Interviewer: The target is a GGDEF domain-containing protein from a Nitrosopumilaceae archaeon.

Target sequence: MILFKLNFHKNYSDAGIDDKLISEFLTFSVSAFPPSSNFFRVNDNSIAIILAEKLLRDVLPTVKGICDQVGVKKVWLDGMVEDFNINCGLVQFPEMGDKSGELLEKVTKAMSKAVETGPNTSALYESLQL

Starting nanobody, numbered sequentially along the chain: QVQLVESGGGLVRPGGSLRLSCAASGSTSGIDSIGWYRQAPGKQRELVARITSDGSTKYADSVKGRFTISRDNAKNAVYLQMNSLKPEDTAVYYCNALVISETFNAYWGQGTQVTVSS

Backbone model:
Amino acid sequence: MILFKLNFHKNYSDAGIDDKLISEFLTFSVSAFPPSSNFFRVNDNSIAIILAEKLLRDVLPTVKGICDQVGVKKVWLDGMVEDFNINCGLVQFPEMGDKSGELLEKVTKAMSKAVETGPNTSALYESLQL
Amino acid sequence: QVQLVESGGGLVRPGGSLRLSCAASGSTSGIDSIGWYRQAPGKQRELVARITSDGSTKYADSVKGRFTISRDNAKNAVYLQMNSLKPEDTAVYYCNALVISETFNAYWGQGTQVTVSS
Repeated sequence: MILFKLNFHKNYSDAGIDDKLISEFLTFSVSAFPPSSNFFRVNDNSIAIILAEKLLRDVLPTVKGICDQVGVKKVWLDGMVEDFNINCGLVQFPEMGDKSGELLEKVTKAMSKAVETGPNTSALYESLQL
Repeated sequence: QVQLVESGGGLVRPGGSLRLSCAASGSTSGIDSIGWYRQAPGKQRELVARITSDGSTKYADSVKGRFTISRDNAKNAVYLQMNSLKPEDTAVYYCNALVISETFNAYWGQGTQVTVSS
């Protein structure tokens, strides 16, 4: 499981800016993942991706590439948002338990570790204690 | 569930034109945008063009001025008019739909081959 957190400040109080930003991000990123990938909204600003039959360490270069490209792209939603950046957590199966709850908790811990490193970063859960 | 069927691919000479069609069926009311992506052998799948439900469009720099994306809401269809085709446009072209609601999903068609050669 991969969890993207989209960080930004709104320049306007417009309903649906979150959805428009997610749409622009997915337009940008969806082709980097296999067609069989499943995408889910977790929170207002978070998107989960489930990859069947992939080792996440083999996907990490793709995730880092997305993070770097976001850092280079200066303008999102024609400037309706500021300081757009992402952080990403990755968790590998078969780390077992409730498949949604436990995986989401673990991937969120990895994502939070990436946030501590700075904008446009990623982390694998297997590098974390607990 | 959204199902996407591409059509209109084929063999064309350099400088020629093709019109691709993407027909959407199933639970289509939640579609936020439909786009075209392409994949040449040994390359990553790349965005070609995308149209949102409000009519906004986005194009890859390599196709600007040559390709036009359009939508027919009555037919639940999206079209890609490809003019001034070049050999580097040779690829499998995929239709993609984004459904953005409480649960976000990406749907892909099976692809249609476009070959530009003399």

Designer: Every structure and outcome here is computed, and none is measured.

Interviewer: The first step changes the binder's R to G at position 50, I to T at position 100 and S to R at position 101. R50, in CDR2, hydrogen-bonds to target T27. In CDR3, I100 rests on target D19, I22 and S23, and S101 grazes R41. What happens?

Designer: The variant is inferior by the score, so the starting design stays. No reliable pose emerges. Losing both a hydrogen-bonding side chain and a nonpolar one may be the cause.

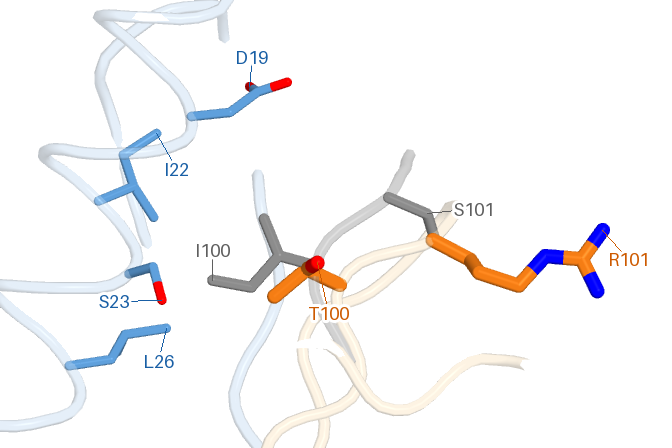
I to T at position 100 and S to R at position 101 near target D19, I22, S23 and L26, with old side chains gray, new ones orange and target residues blue. Throughout, dashed lines are the polar contacts of just the one model drawn; only those that persist from model to model count as bonds in the text.

Interviewer: Next come K to W at position 58, T to S at position 103 and F to W at position 104. Binder K58 lies near the target's like-charged K73, T103 touches F40, and F104 touches I22 and R41.

Designer: This comes out far ahead in the prediction and becomes the best design so far. The pose shifts. Binder W58 and L47 meet target F28, while S103 keeps F40. W104 adds D19, L26 and a backbone hydrogen bond with F39. Less repulsion and more buried nonpolar surface could both help.

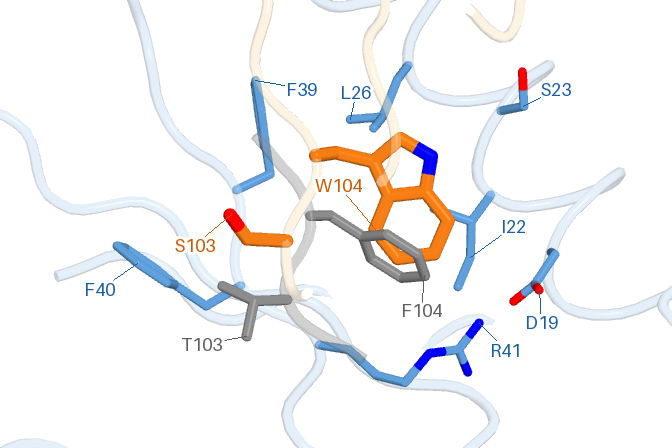
F to W at position 104 and T to S at position 103, with target I22, L26, F39, F40 and R41.

Interviewer: What about D to T at position 32, in CDR1, with R to K at position 50? Both original residues hydrogen-bond to target S23, and R50 also to T27.

Designer: By the score it is far inferior, and its placement is uncertain. Lysine keeps the charge but lacks arginine's spread of hydrogen-bond donors, and threonine may not reach S23.

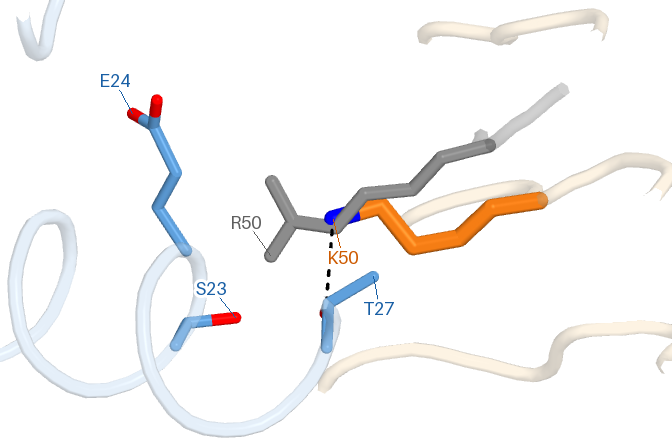
R to K at position 50, beside target S23, E24 and T27.

Interviewer: Now D to I at position 32, W to I at position 104 and N to T at position 105. Binder D32 bonds to target S23 and N105 to N38, while W104 lies across I22, L26 and their neighbors.

Designer: That falls far behind in the prediction, with no trustworthy pose. Isoleucine's side chain cannot hydrogen-bond to S23, though any of the mutations could be responsible.

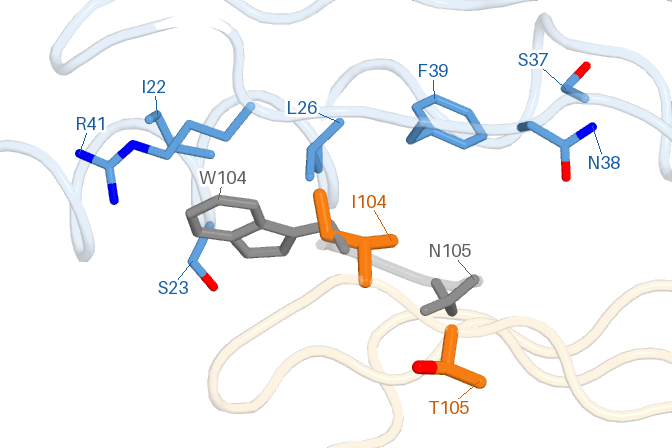
W to I at position 104 and N to T at position 105, near target I22, L26, N38 and F39.

Interviewer: Then W to L at position 58, L to F at position 98 and W to L at position 104? Binder W58 covers target F28, L98 in CDR3 touches L26 and T27, and W104 is still against I22 and L26.

Designer: The result is superior by the score, and all three carry forward. In a shifted pose, L58 keeps F28 and F98 extends to V30. L104 trades D19 and the backbone bond for packing against F39, F40 and I47. The smaller leucine may settle deeper between the target's helix and strands.

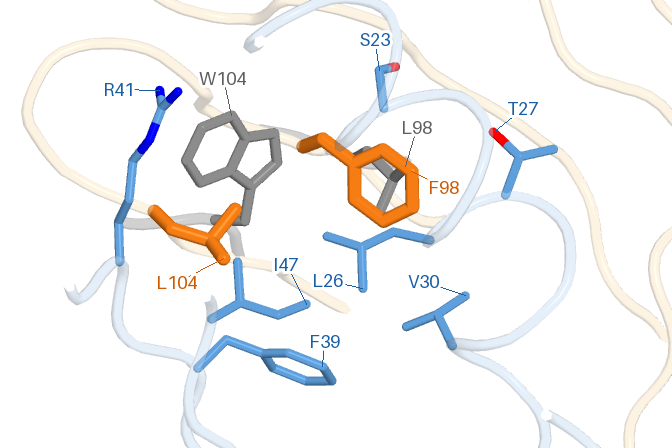
W to L at position 104 and L to F at position 98, with target L26, T27, V30, F39 and I47.

Interviewer: The next step is E to S at position 102 and A to V at position 106. Binder E102 only brushes target R41, and A106 sits against F39.

Designer: It comes out ahead and is now the best design so far. The partners stay the same, so contacts alone don't explain it. Valine may cover the F39 ring better, but its effect isn't separated from the serine's.

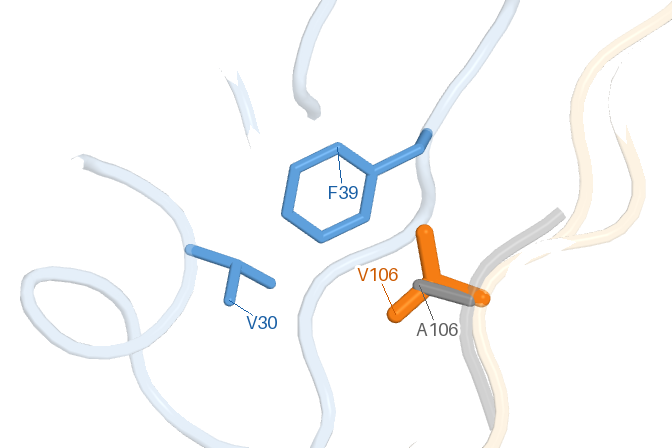
A to V at position 106, beside target V30 and F39.

Interviewer: Consider D to N at position 32, F to H at position 98 and L to Y at position 104. Binder D32 bonds to target S23, F98 spans S23, L26, T27 and V30, and L104 touches L26, F39, F40, R41 and I47.

Designer: The prediction puts this far behind and gives no dependable pose. Histidine and tyrosine bring polar groups to largely oily surfaces, where shedding water would probably be costly.

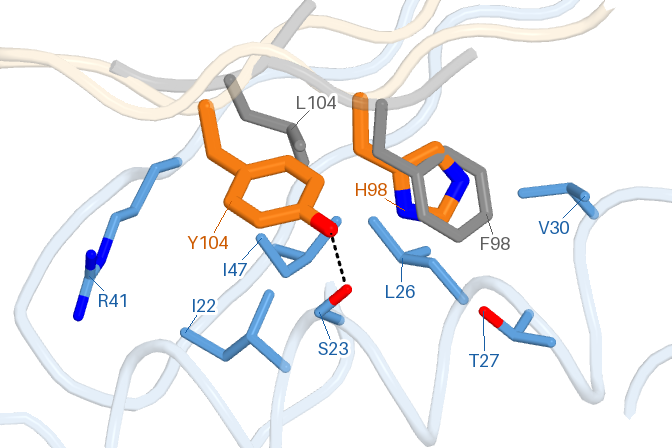
L to Y at position 104 and F to H at position 98, with target L26, T27, V30 and I47.

Interviewer: How about F to I at position 98, on that same helix, and V to P at position 106, against target F39?

Designer: Far inferior by the score. Binder I98 retains only L26, and S101 loses a backbone hydrogen bond it had formed to target R41. P106 touches V30 and F39, and some contacts appear elsewhere, but these apparently don't replace the ring's broad coverage. Proline may also constrain the loop.

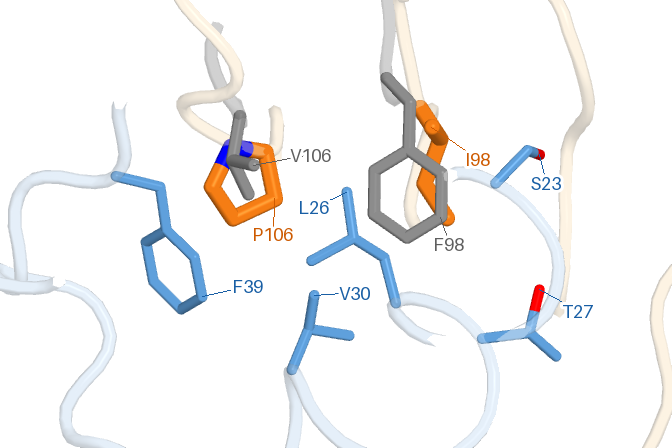
F to I at position 98 and V to P at position 106, near target L26, V30 and F39.

Interviewer: Next, R to D at position 50 and S to T at position 103. Binder R50 now simply leans on target T27, and S103 skims R41.

Designer: This one comes out behind. Both keep their partners, but binder D32 loses its bond to S23, L47 leaves F28, and F98 leaves S23. A short acidic side chain at 50 may unsettle the grip on the helix.

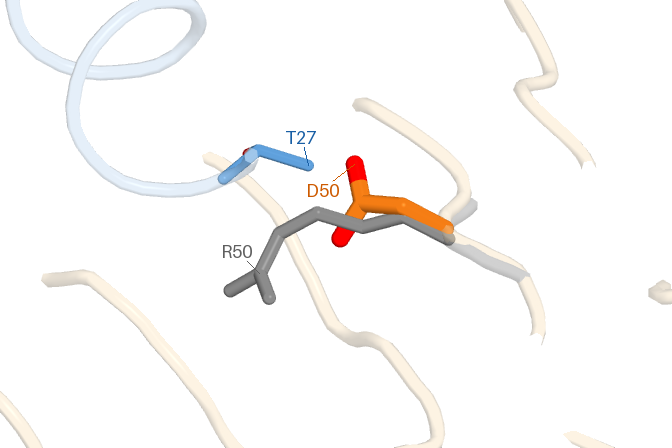
R to D at position 50, beside target T27.

Interviewer: And S to Q at position 103, at the edge of target R41, with V to I at position 106, on F39?

Designer: The two designs are about level by the score, so the best design so far stays. Binder Q103 remains peripheral, and I106 adds L26 and V30. There seems to be room for isoleucine, without a clear benefit.

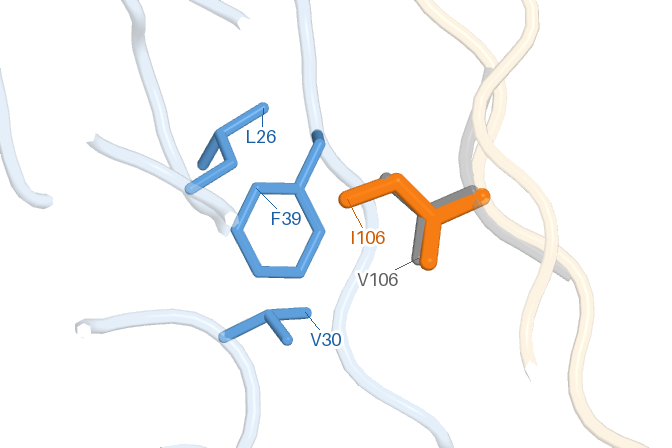
V to I at position 106, with target L26, V30 and F39.

Interviewer: Now S to T at position 103, L to F at position 104 and V to A at position 106. Binder S103 hardly meets target R41, L104 sits between L26 and the strands, and V106 touches F39.

Designer: The design is inferior by the score. Binder F104 touches I22, L26 and I47 but gives up F39, F40 and R41, and the S101 backbone bond goes. The ring may fit this pose less well, and A106 offers F39 less surface.

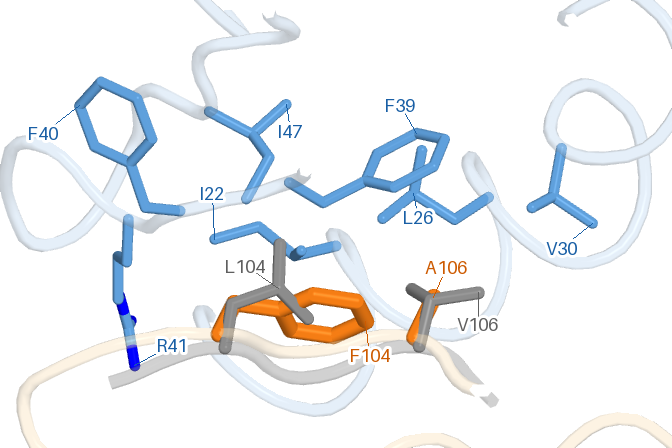
L to F at position 104 and V to A at position 106, with target I22, L26, F39 and I47.

Interviewer: What follows from D to N at position 32, R to I at position 50 and S to L at position 101? Those binder residues meet target S23, T27 and R41, respectively.

Designer: It lands far behind in the prediction, in a different pose. Binder N32 bonds to the backbone of target S37 and F39, I50 moves onto F40, and L101 has no lasting contact. The original residues may help hold the binder's orientation.

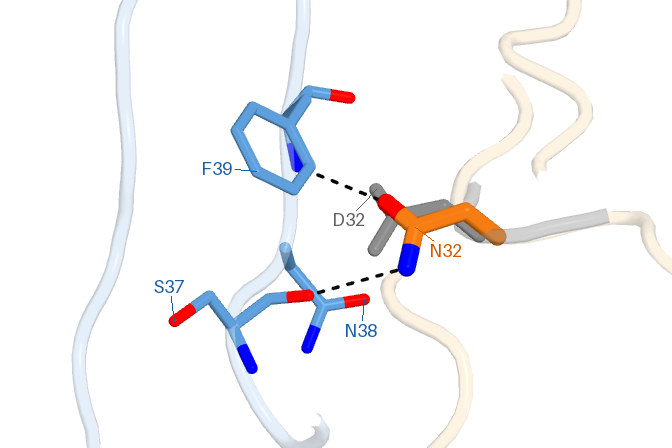
D to N at position 32 near target S37, N38 and F39, with the old binder laid onto the new pose.

Interviewer: Take L to M at position 58, which covers target F28, and L to Y at position 104, which sits among L26, F39 and I47.

Designer: That is far inferior by the score. Binder M58 moves to T27, and Y104 keeps only F40. R50 and N105 gain hydrogen bonds, while D32 and S101 lose theirs. The new bonds seem not to compensate for the lost nonpolar packing.

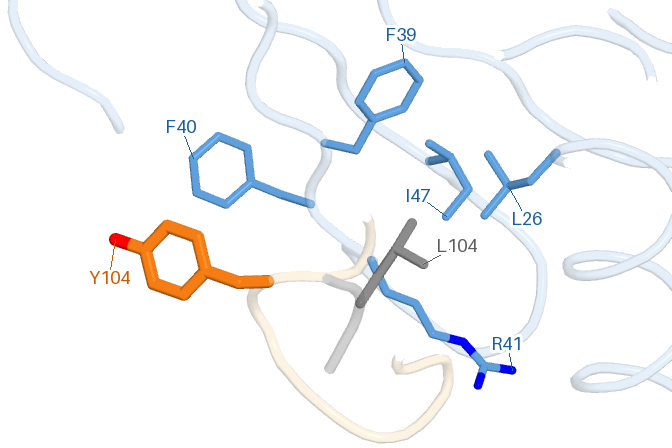
L to Y at position 104, with target L26, F39, F40, R41 and I47.

Interviewer: Then I to F at position 100, L to F at position 104 and V to A at position 106. Binder I100 lies on target D19, I22 and S23, while L104 and V106 share F39.

Designer: The prediction leaves it far behind. A106 keeps F39, but both new rings make only glancing contact, and the S101 bond disappears. Together they may be too bulky for CDR3 to seat properly.

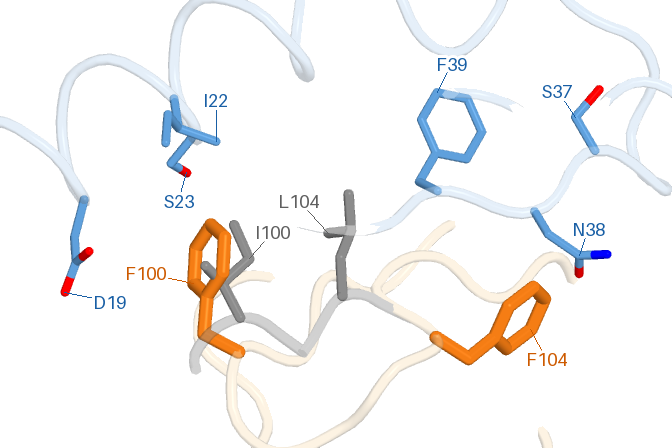
L to F at position 104 and I to F at position 100 near target D19, S23 and F39, with the old binder laid onto the new pose.

Interviewer: What about L to F at position 58, F to Y at position 98 and L to F at position 104? The originals cover target F28, the helix from S23 to V30, and the patch around L26 and I47.

Designer: By the score, this is far inferior. Binder Y98 hydrogen-bonds to L26 and T27, but F58 has no stable partner and F104 scarcely reaches F39. The hydroxyl may pull the binder away from its better packing, though the mutations can't be separated.

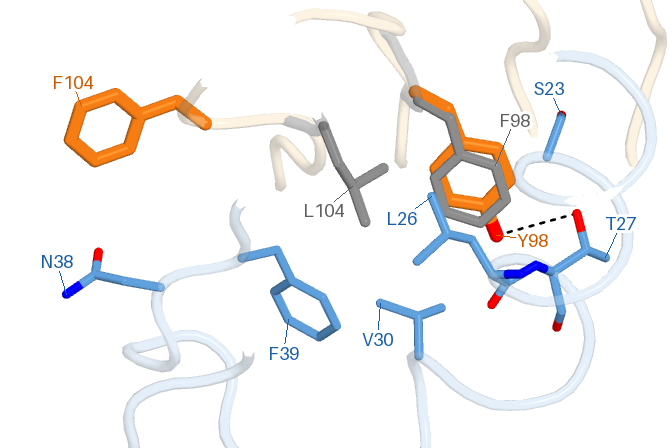
L to F at position 104 and F to Y at position 98 near target L26, T27 and F39, with the old binder laid onto the new pose.

Interviewer: Which design is best overall?

Designer: The one from the sixth step, far ahead of the start and with a confidently predicted interface. Its new residues are L58, F98, S102, S103, L104 and V106.

Final sequence: QVQLVESGGGLVRPGGSLRLSCAASGSTSGIDSIGWYRQAPGKQRELVARITSDGSTLYADSVKGRFTISRDNAKNAVYLQMNSLKPEDTAVYYCNAFVISSSLNVYWGQGTQVTVSS

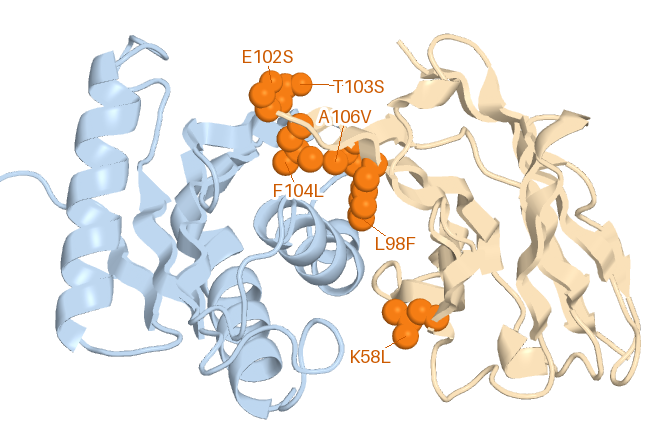
The final complex, with the target pale blue, the binder pale orange and side chains that differ from the start as orange spheres.

Interviewer: What does this target want from a binder?

Designer: The predictions favor nonpolar side chains fitted to its helix and neighboring strands. That means phenylalanine at binder position 98 across target L26, T27 and V30, and leucine at 104 between L26, F39 and I47. They also favor isoleucine at 100 by I22, valine or isoleucine at 106 on F39, and leucine at 58 on F28. Framework Y37, R45, L47 and W108 extend the contact from T27 to P35.

Binder D32, bonded to target S23, and R50, against T27, look worth keeping, since every step replacing either falls behind. Position 103 appears more forgiving. With F98 in place, the predictions discourage rings at 100 or 104, and they disfavor swapping F98 itself for a smaller or more polar residue. The mutations always come in groups, so each of these preferences is an inference.